# A nanobody against a YbaB/EbfC family protein

The surface covered by this nanobody combined helical faces with a stretch of β-strand, and mixed hydrophobic side chains with glutamates and lysines. It belonged to a YbaB/EbfC family nucleoid-associated protein from Methylobacter.

Target sequence: MKGNFMLKPKSKKKMNPQELGKIYKRQLDQAKQEFEQLEFPCESEGGEVKVVLTGRREIKTLTLAPEIMQGEKDRAEGLIIAVINQALTTVRDANIQLTDAVAKKFNAQYG

Starting nanobody: QVQLVESGGGLVQPGRSLRLSCAASGYPFGNPPMAWYRQAPGKQRELVASILLASFTDYADSVKGRFTISRDNGKNTVYLQMNSLKPEDTAVYYCNVVATNYWGQGTQVTVSS

Folding the sequences together gives this model.
């Protein structure tokens, strides 16, 4: 048995590829616009540095504990960089998961 | 410190319902994507449901049609409505901020006759 293809359930619409592409792009753009308003908290292990990033990858808040403000400059800078980079990674990974979810939902509806 | 606290677990008979809550507290908590996981004894933690956006939820096949994830951003709370509970739903349920290591301590759900 070779080349067996399963037809989609009757609940799925048949459209030409150009129409499907436009629908997919619109759904993806709408989801990304909503994603940009999400906020992502991240903090260092001891809570000395806290950030909140938006889904636009913009820093909304940065909070430094008094101890870090009075300590070594290089340590403070290193913690700040690490927390921001971790927060950026979190936002990127969440966006990838959103993109996958949009594709999955689209395929369930039309594919 | 950002903290996630689950509640609403308990012992129930098969076929009954429970509603779990996950309250976020601490540093001004944003509204990130959230998920519920569960871990039965001797098993790996598994994804149960996620809410990435209000209109983008996903569920494990074993709970589709029975469980519903929702959120109230005004209260920094995520819910899991669990209907038609089965013994195989017995587990500790954890909430999680997606793509992070922010986890709650868990709430026990036991479904037994």
């Amino acid at each position: 048995m070779k080349g067996n293809f399963m037809l989609k359930p009757k609940s799925k619409k048949k459209m030409n590829p150009q129409e499907l592409g436009k629908i997919y792009k619109r759904q993806l753009d709408q989801a990304k616009q909503e994603f940009e308003q999400l906020e992502f908290p991240c903090e260092s292990e001891g809570g000395e540095v806290k950030v909140v990033l938006t889904g636009r990858r913009e820093i909304k808040t940065l909070t430094l504990a008094p101890e870090i403000m009075q300590g070594e400059k290089d340590r403070a800078e290193g913690l700040i960089i690490a927390v921001i980079n971790q927060a950026l990674t979190t936002v990127r990974d969440a966006n990838i998961q959103l993109t996958d979810a949009v594709a999955k939902k689209f395929n369930a509806q039309y594919g | 410190q950002v903290q996630l606290v689950e509640s609403g677990g308990g012992l129930v008979q098969p076929g009954r319902s429970l509603r779990l809550s996950c309250a976020a507290s601490g540093y001004p908590f944003g509204n990130p994507p959230m998920a519920w996981y569960r871990q039965a004894p001797g098993k790996q933690r598994e994804l149960v449901a996620s809410i990435l956006l209000a209109s983008f939820t996903d569920y494990a096949d074993s709970v589709k049609g029975r469980f519903t994830i929702s959120r109230d951003n005004g209260k920094n709370t995520v819910y899991l409505q669990m209907n038609s509970l089965k013994p195989e739903d017995t587990a500790v349920y954890y909430c999680n901020v997606v793509a992070t290591n922010y986890w709650g301590q868990g709430t026990q759900v036991t479904v037994s006759s």

All structures and outcomes here were computed, and no affinity was measured. Residues are numbered sequentially along each chain, not by an antibody scheme. Each variant was made from, and compared with, the best design so far, called the incumbent.

## 1. D58Q

Asp58, in the binder's CDR2, packed against target Lys104 and formed a salt bridge with it. With glutamine in its place, predicted binding was greatly reduced, and no reliable complex emerged. Glutamine is longer and uncharged, so the loss of the ion pair was a plausible cause.

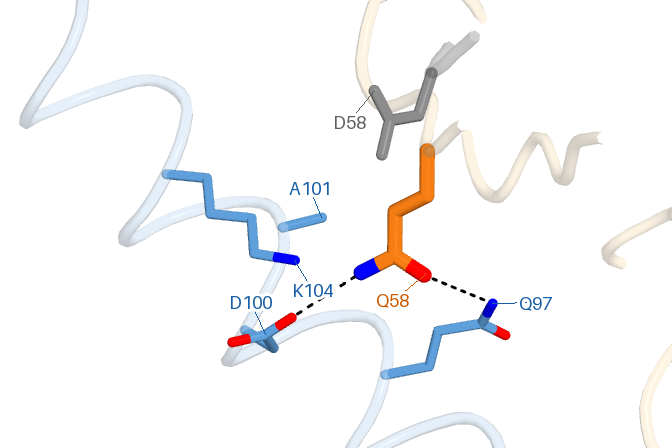
D58Q near target Gln97, Ala101 and Lys104, with the old side chain in gray, the new one in orange and target residues in blue. Only one of the repeated predictions is pictured each time, with dashes for its possible hydrogen bonds; the discussion ignores those that don't recur across predictions.

## 2. T100Y

Binder Thr100, in CDR3, rested against Thr90 on a target helix. The tyrosine variant was a far poorer predicted binder, with no dependable placement on the target. There may have been too little room for an aromatic ring.

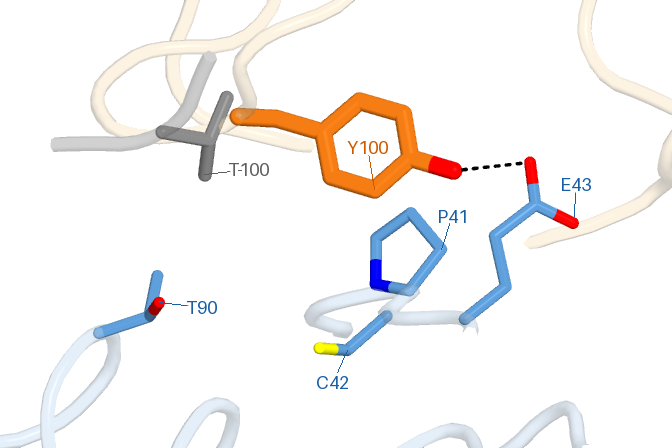
T100Y with target Pro41, Cys42, Glu43 and Thr90.

## 3. D58E and Y102R

These mutations lengthened the binder's partner for target Lys104 and replaced CDR3 Tyr102. The tyrosine had lain along target Pro41, Cys42 and Glu43, hydrogen-bonding to the last through both backbone and side chain. The modelled interface deteriorated severely, leaving the binding mode uncertain. Keeping a negative charge at position 58 and offering a positive one to Glu43 did not suffice, though neither mutation could be blamed individually.

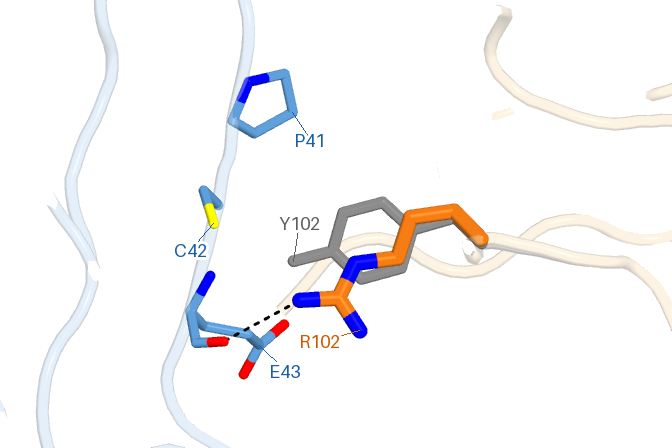
Y102R beside target Pro41, Cys42 and Glu43.

## 4. L53P

Leu53 of the binder's CDR2 touched target Ala31, Glu34, Leu38 and Leu98. Proline brought a predicted loss. It met target Glu34, Phe35 and Leu98, while binder Ala54 gained a backbone hydrogen bond to Glu34, and binder Val98 and Ala99 reached target Ala94. However, CDR1 Pro32 lost target Phe40 and Pro41, and Pro33 lost Phe40. The rigid ring may have shifted the binder at CDR1's expense.

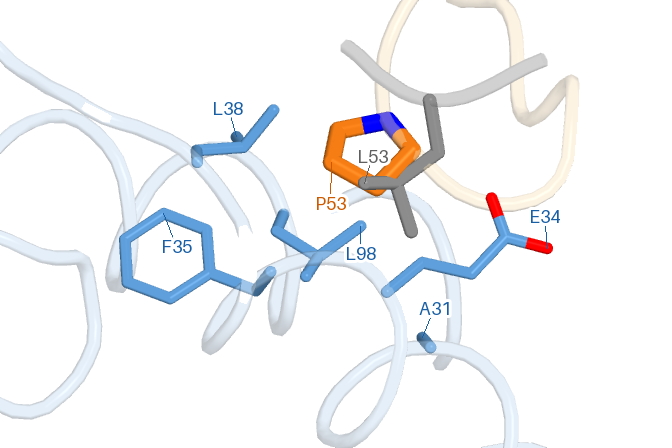
L53P among target Ala31, Glu34, Phe35, Leu38 and Leu98.

## 5. T100S

Serine removed a methyl group from binder Thr100, the residue lying against target Thr90. Predicted binding was greatly improved, and this variant became the incumbent. Ser100 only grazed Thr90, and hydrogen bonds from binder Ser55 to target Lys105 and from Tyr102 to the Glu43 side chain disappeared. These contacts did not explain the gain, although relief of crowding would fit both this result and that of tyrosine.

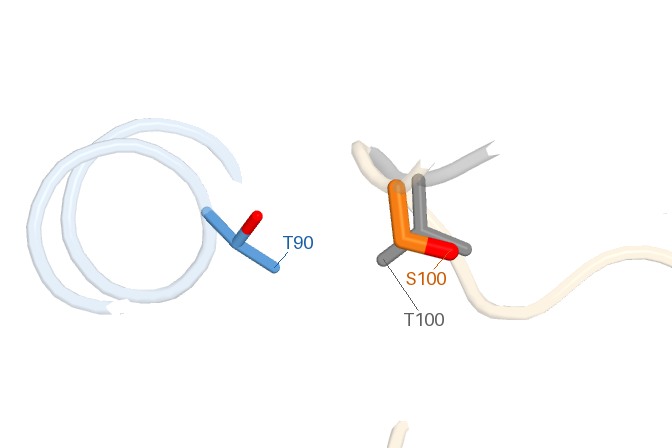
T100S next to target Thr90.

## 6. F29G and Y102H

Binder Phe29, in CDR1, packed on target Pro41, while Tyr102 covered Pro41 through Glu43 and bonded to the Glu43 backbone. Changing them to glycine and histidine made the modelled interaction much weaker, with no convincing arrangement of the chains. Aromatic rings pack well against proline, and the pair of mutations probably stripped away that support.

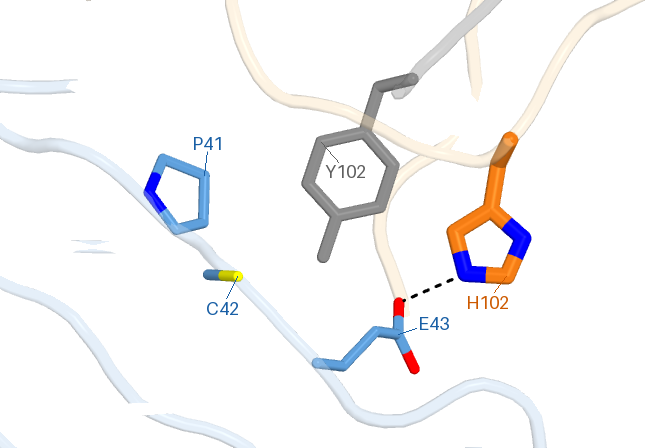
Y102H alongside target Pro41, Cys42 and Glu43.

## 7. P33L and L53R

In the incumbent, CDR1 Pro33 sat against target Leu38 and Phe40, and Leu53 touched target Ala31, Glu34, Phe35, Leu38 and Leu98. Introducing leucine and arginine, respectively, caused a large predicted loss, and the complex could not be modelled reliably. Extra bulk, or a charge among hydrophobic groups, might have been responsible, but this variant could not separate the two.

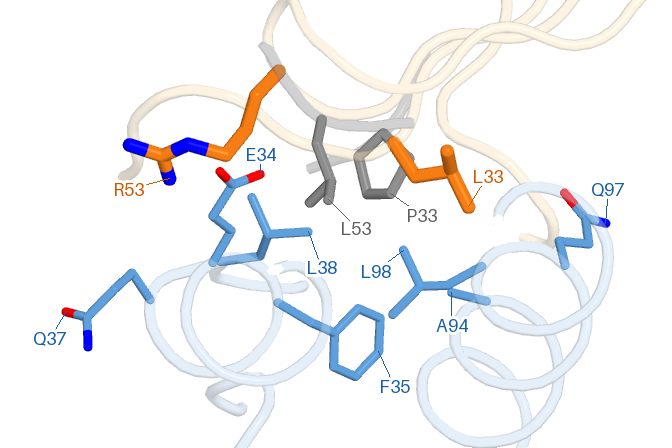
P33L and L53R with target Glu34, Phe35, Leu38 and Leu98.

## 8. P32T

Binder Pro32, in CDR1, packed against target Phe40 and Pro41. The threonine variant was a poorer predicted binder. Thr32 hydrogen-bonded to the backbone of target Glu39, and binder Tyr27 gained packing and a hydrogen bond with the same glutamate. In this background, the new polar contacts apparently did not repay the loss of proline's packing or rigidity.

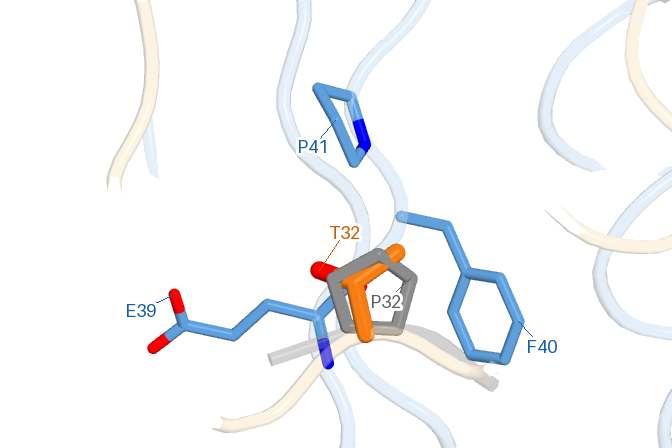
P32T near target Glu39, Phe40 and Pro41.

## 9. N31R

Asn31 of the binder's CDR1 touched target Leu38 and bonded to the Glu39 backbone through both its own backbone and its side chain. With arginine there, the modelled interface deteriorated sharply. Arg31 merely brushed Leu38, binder Pro32 lost target Pro41, and Tyr102 lost its bond to the Glu43 backbone. A short amide seemed better suited to this strand than a long cation, despite the nearby acid.

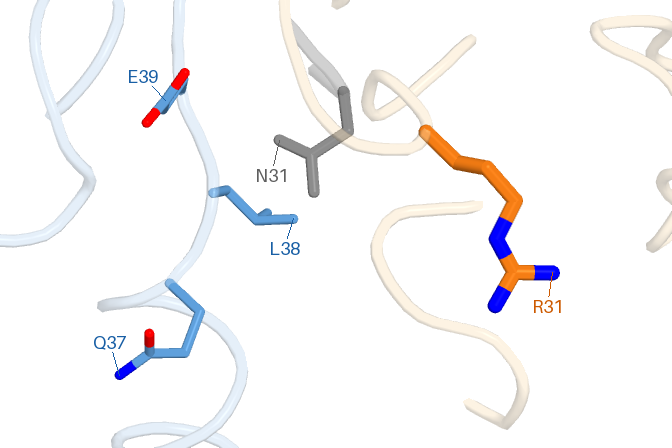
N31R beside target Gln37, Leu38 and Glu39.

## 10. Y102H

Histidine alone now replaced binder Tyr102, which had packed along target Pro41 to Glu43 and bonded to the Glu43 backbone. Predicted binding was strongly reduced. His102 kept no consistent contact with the target, and a restored bond from binder Ser55 to target Lys105 did not compensate. The smaller, more polar ring probably could not cover the strand, which could by itself account for variant 6.

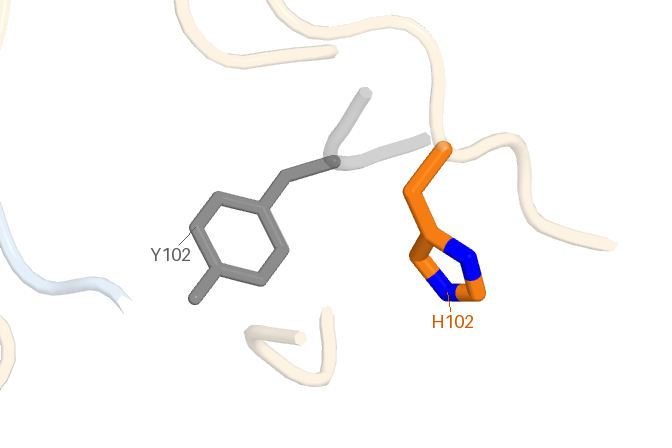
Y102H, with the earlier binder superimposed on the new pose and no target residue close enough to be drawn.

## 11. G30P

Binder Gly30, in CDR1, made only glancing contact with target Glu39. Proline produced a large predicted loss and left the binder's position unresolved. Glycine permits backbone angles that other residues disfavor, so it may have been shaping the loop.

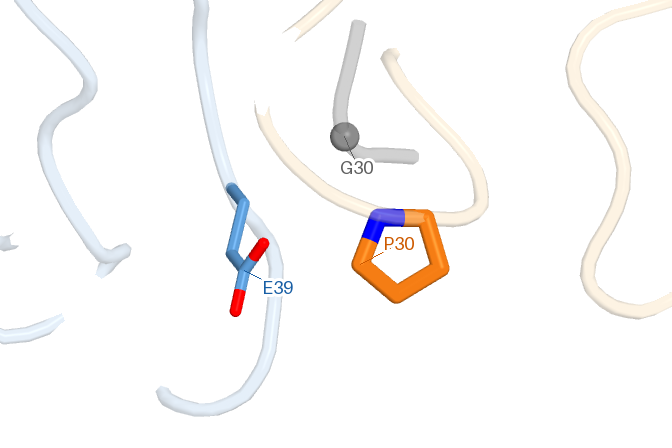
G30P near target Glu39, with the variant superimposed on the earlier design's pose.

## 12. L52F and F56L

Two CDR2 residues exchanged identities. Binder Leu52 had packed on target Gln97 and Leu98, and Phe56 on target Ala31, Leu98, Ala101, Val102 and Lys105. The modelled interaction got stronger, and the variant, which retained Ser100, became the incumbent.

Phe52 kept the same partners, while Leu56 covered just Leu98, Ala101 and Val102. Binder Asp58 gained packing on target Ala101, and Tyr59 a backbone hydrogen bond to Lys104, although Leu53 lost target Ala31 and Leu98. Redistributing hydrophobic bulk may have seated CDR2 better along the helix, but neither mutation was tested alone.

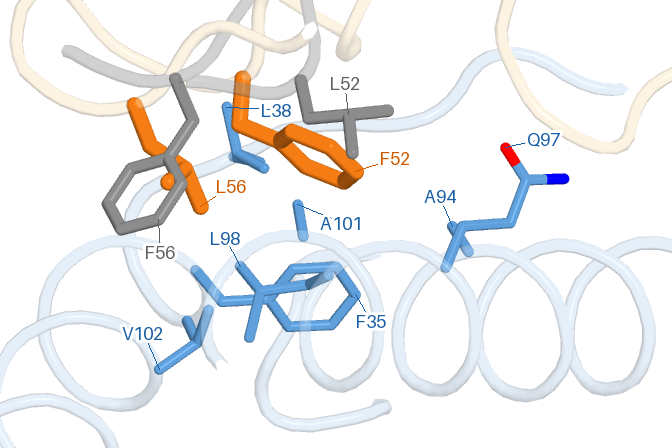
L52F and F56L against target Gln97, Leu98, Ala101 and Val102.

## 13. V98A and Y102K

In the new incumbent, CDR3 Val98 touched target Ala94, and Tyr102 lay along target Pro41 to Glu43, again bonding to both the backbone and side chain of Glu43. Substituting alanine and lysine gave a far poorer predicted binder, without a trustworthy docking position. Losing tyrosine was a likely cause, given variant 10, though trimming the valine may have contributed.

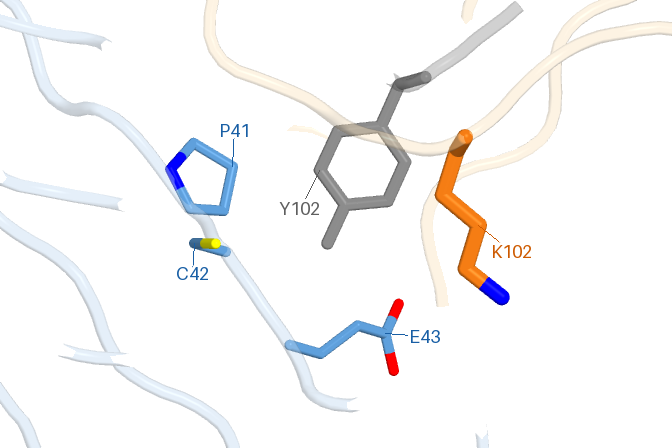
Y102K with target Pro41, Cys42 and Glu43.

## 14. L56N and A99F

Asparagine replaced binder Leu56, which covered target Leu98, Ala101 and Val102, and phenylalanine replaced CDR3 Ala99, which lay against target Thr90, Asp93 and Ala94. Predicted binding was much reduced, and no well-defined complex resulted. Either a polar amide on the hydrophobic patch or a large ring pressed against the helix could have been the cause.

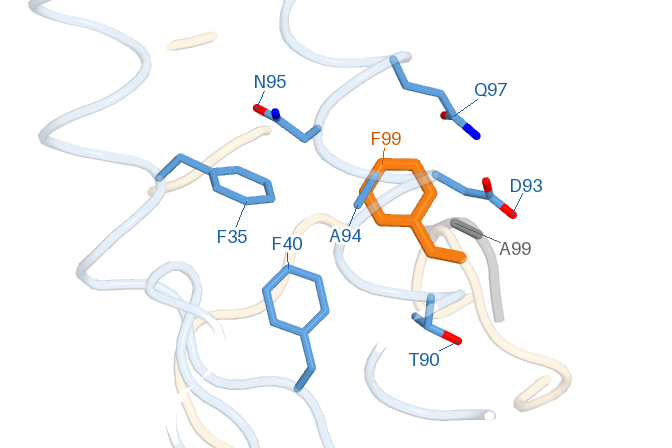
A99F near target Thr90, Asp93 and Ala94, with the variant superimposed on the earlier design's pose.

## 15. G30V and L56E

Binder Gly30, at the edge of target Glu39, became valine, and Leu56, on target Leu98, Ala101 and Val102, became glutamate. The modelled interface deteriorated greatly, and the orientation of the chains was uncertain. Valine may have strained CDR1, and burying a carboxylate on a nonpolar surface is costly, but their effects were not separated.

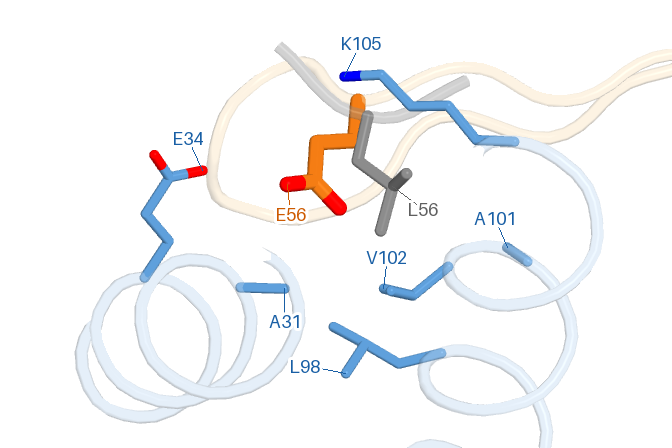
L56E near target Leu98, Ala101, Val102 and Lys105, with the variant superimposed on the earlier design's pose.

## 16. P33L

Binder Pro33, nestled against target Leu38 and Phe40, was changed to leucine with no accompanying mutation. A large predicted loss followed, with no credible binding mode. Hydrophobicity was evidently not enough, and proline's compact shape or backbone constraint probably mattered. Variant 7 could therefore be explained without invoking its arginine.

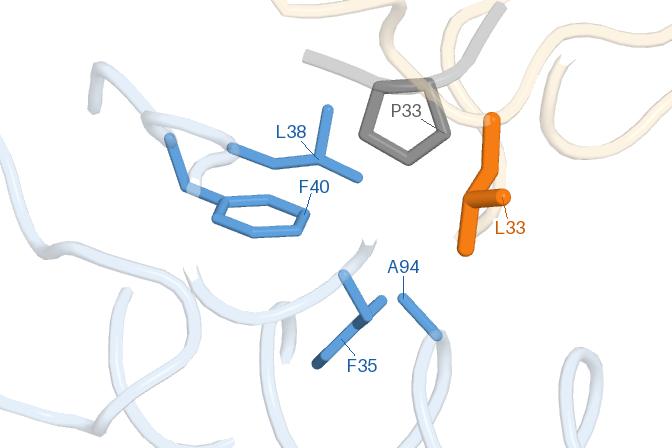
P33L among target Phe35, Leu38, Phe40 and Ala94.

## 17. P32T and L53T

Threonine replaced both binder Pro32, which packed on target Phe40 and Pro41, and Leu53, which now touched only target Glu34 and Leu38. Predicted binding was improved, and the variant became the incumbent.

Thr32 packed on target Glu39 and bonded to its backbone, while Thr53 packed on and hydrogen-bonded to target Glu34. Binder Tyr27 bonded to Glu39 and reached target Pro41 and Val52, whereas Asn31 lost Leu38 and its side-chain bond to Glu39. A hydroxyl plausibly suited position 53 once it faced mainly a glutamate. Because P32T alone had given a predicted loss in an earlier background, its effect seemed to depend on L53T, the CDR2 exchange, or both.

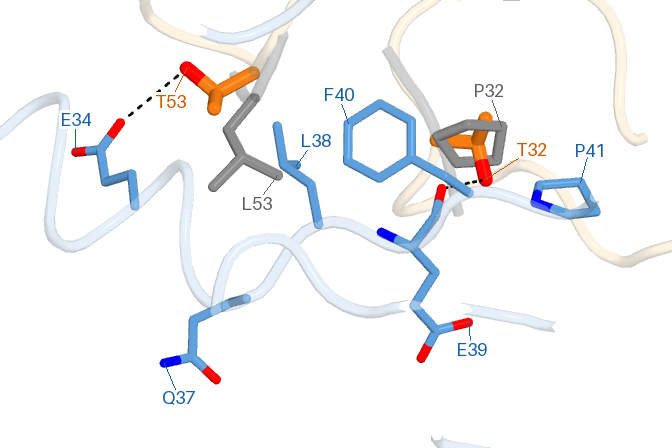
P32T and L53T with target Glu34, Leu38, Glu39, Phe40 and Pro41.

## The best design and the target's preferences

Variant 17 was the best design overall, carrying P32T, L52F, L53T, F56L and T100S. It was a far better predicted binder than the starting nanobody, and its interface was modelled with confidence.

Final sequence: QVQLVESGGGLVQPGRSLRLSCAASGYPFGNTPMAWYRQAPGKQRELVASIFTASLTDYADSVKGRFTISRDNGKNTVYLQMNSLKPEDTAVYYCNVVASNYWGQGTQVTVSS

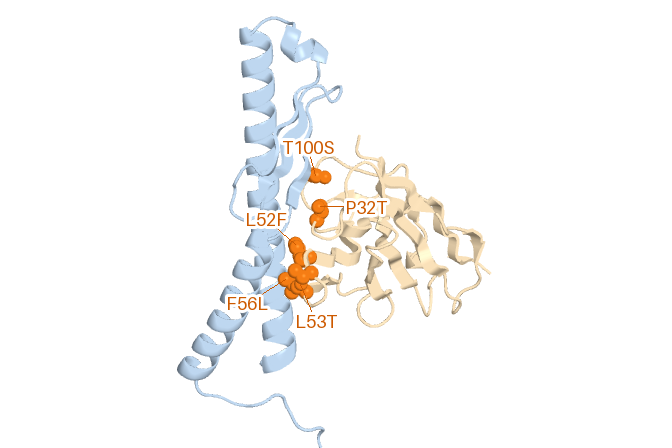
The final complex, with the target in pale blue, the binder in pale orange and side chains that differ from the start as orange spheres.

Along the target strand from Glu39 to Glu43, the predictions favored aromatic packing and hydrogen bonds to the backbone. Binder Tyr102 supplied both, Tyr27 and Phe29 lay against Pro41, and Asn31 and Thr32 bonded to Glu39. Gly30 appeared to support this loop, and compact Pro33 fitted target Leu38 and Phe40.

On the helices, the predictions favored hydrophobic binder residues at 52 and 56, best as phenylalanine and leucine together, over target Gln97, Leu98, Ala101 and Val102. They also favored Asp58 opposite target Lys104 and, in combination with Thr32, Thr53 opposite target Glu34. Near target Thr90 and Ala94, modest side chains fared best: binder Val98, Ala99 and especially Ser100.

Single mutations argued against replacing binder Tyr102, neutralizing Asp58, enlarging positions 31, 33 or 100, and placing proline at 30 or 53. Paired mutations cautioned, less conclusively, against a polar residue at 56 or a bulky one at 99. No variant that added a positive charge near the target's glutamates gave a predicted gain.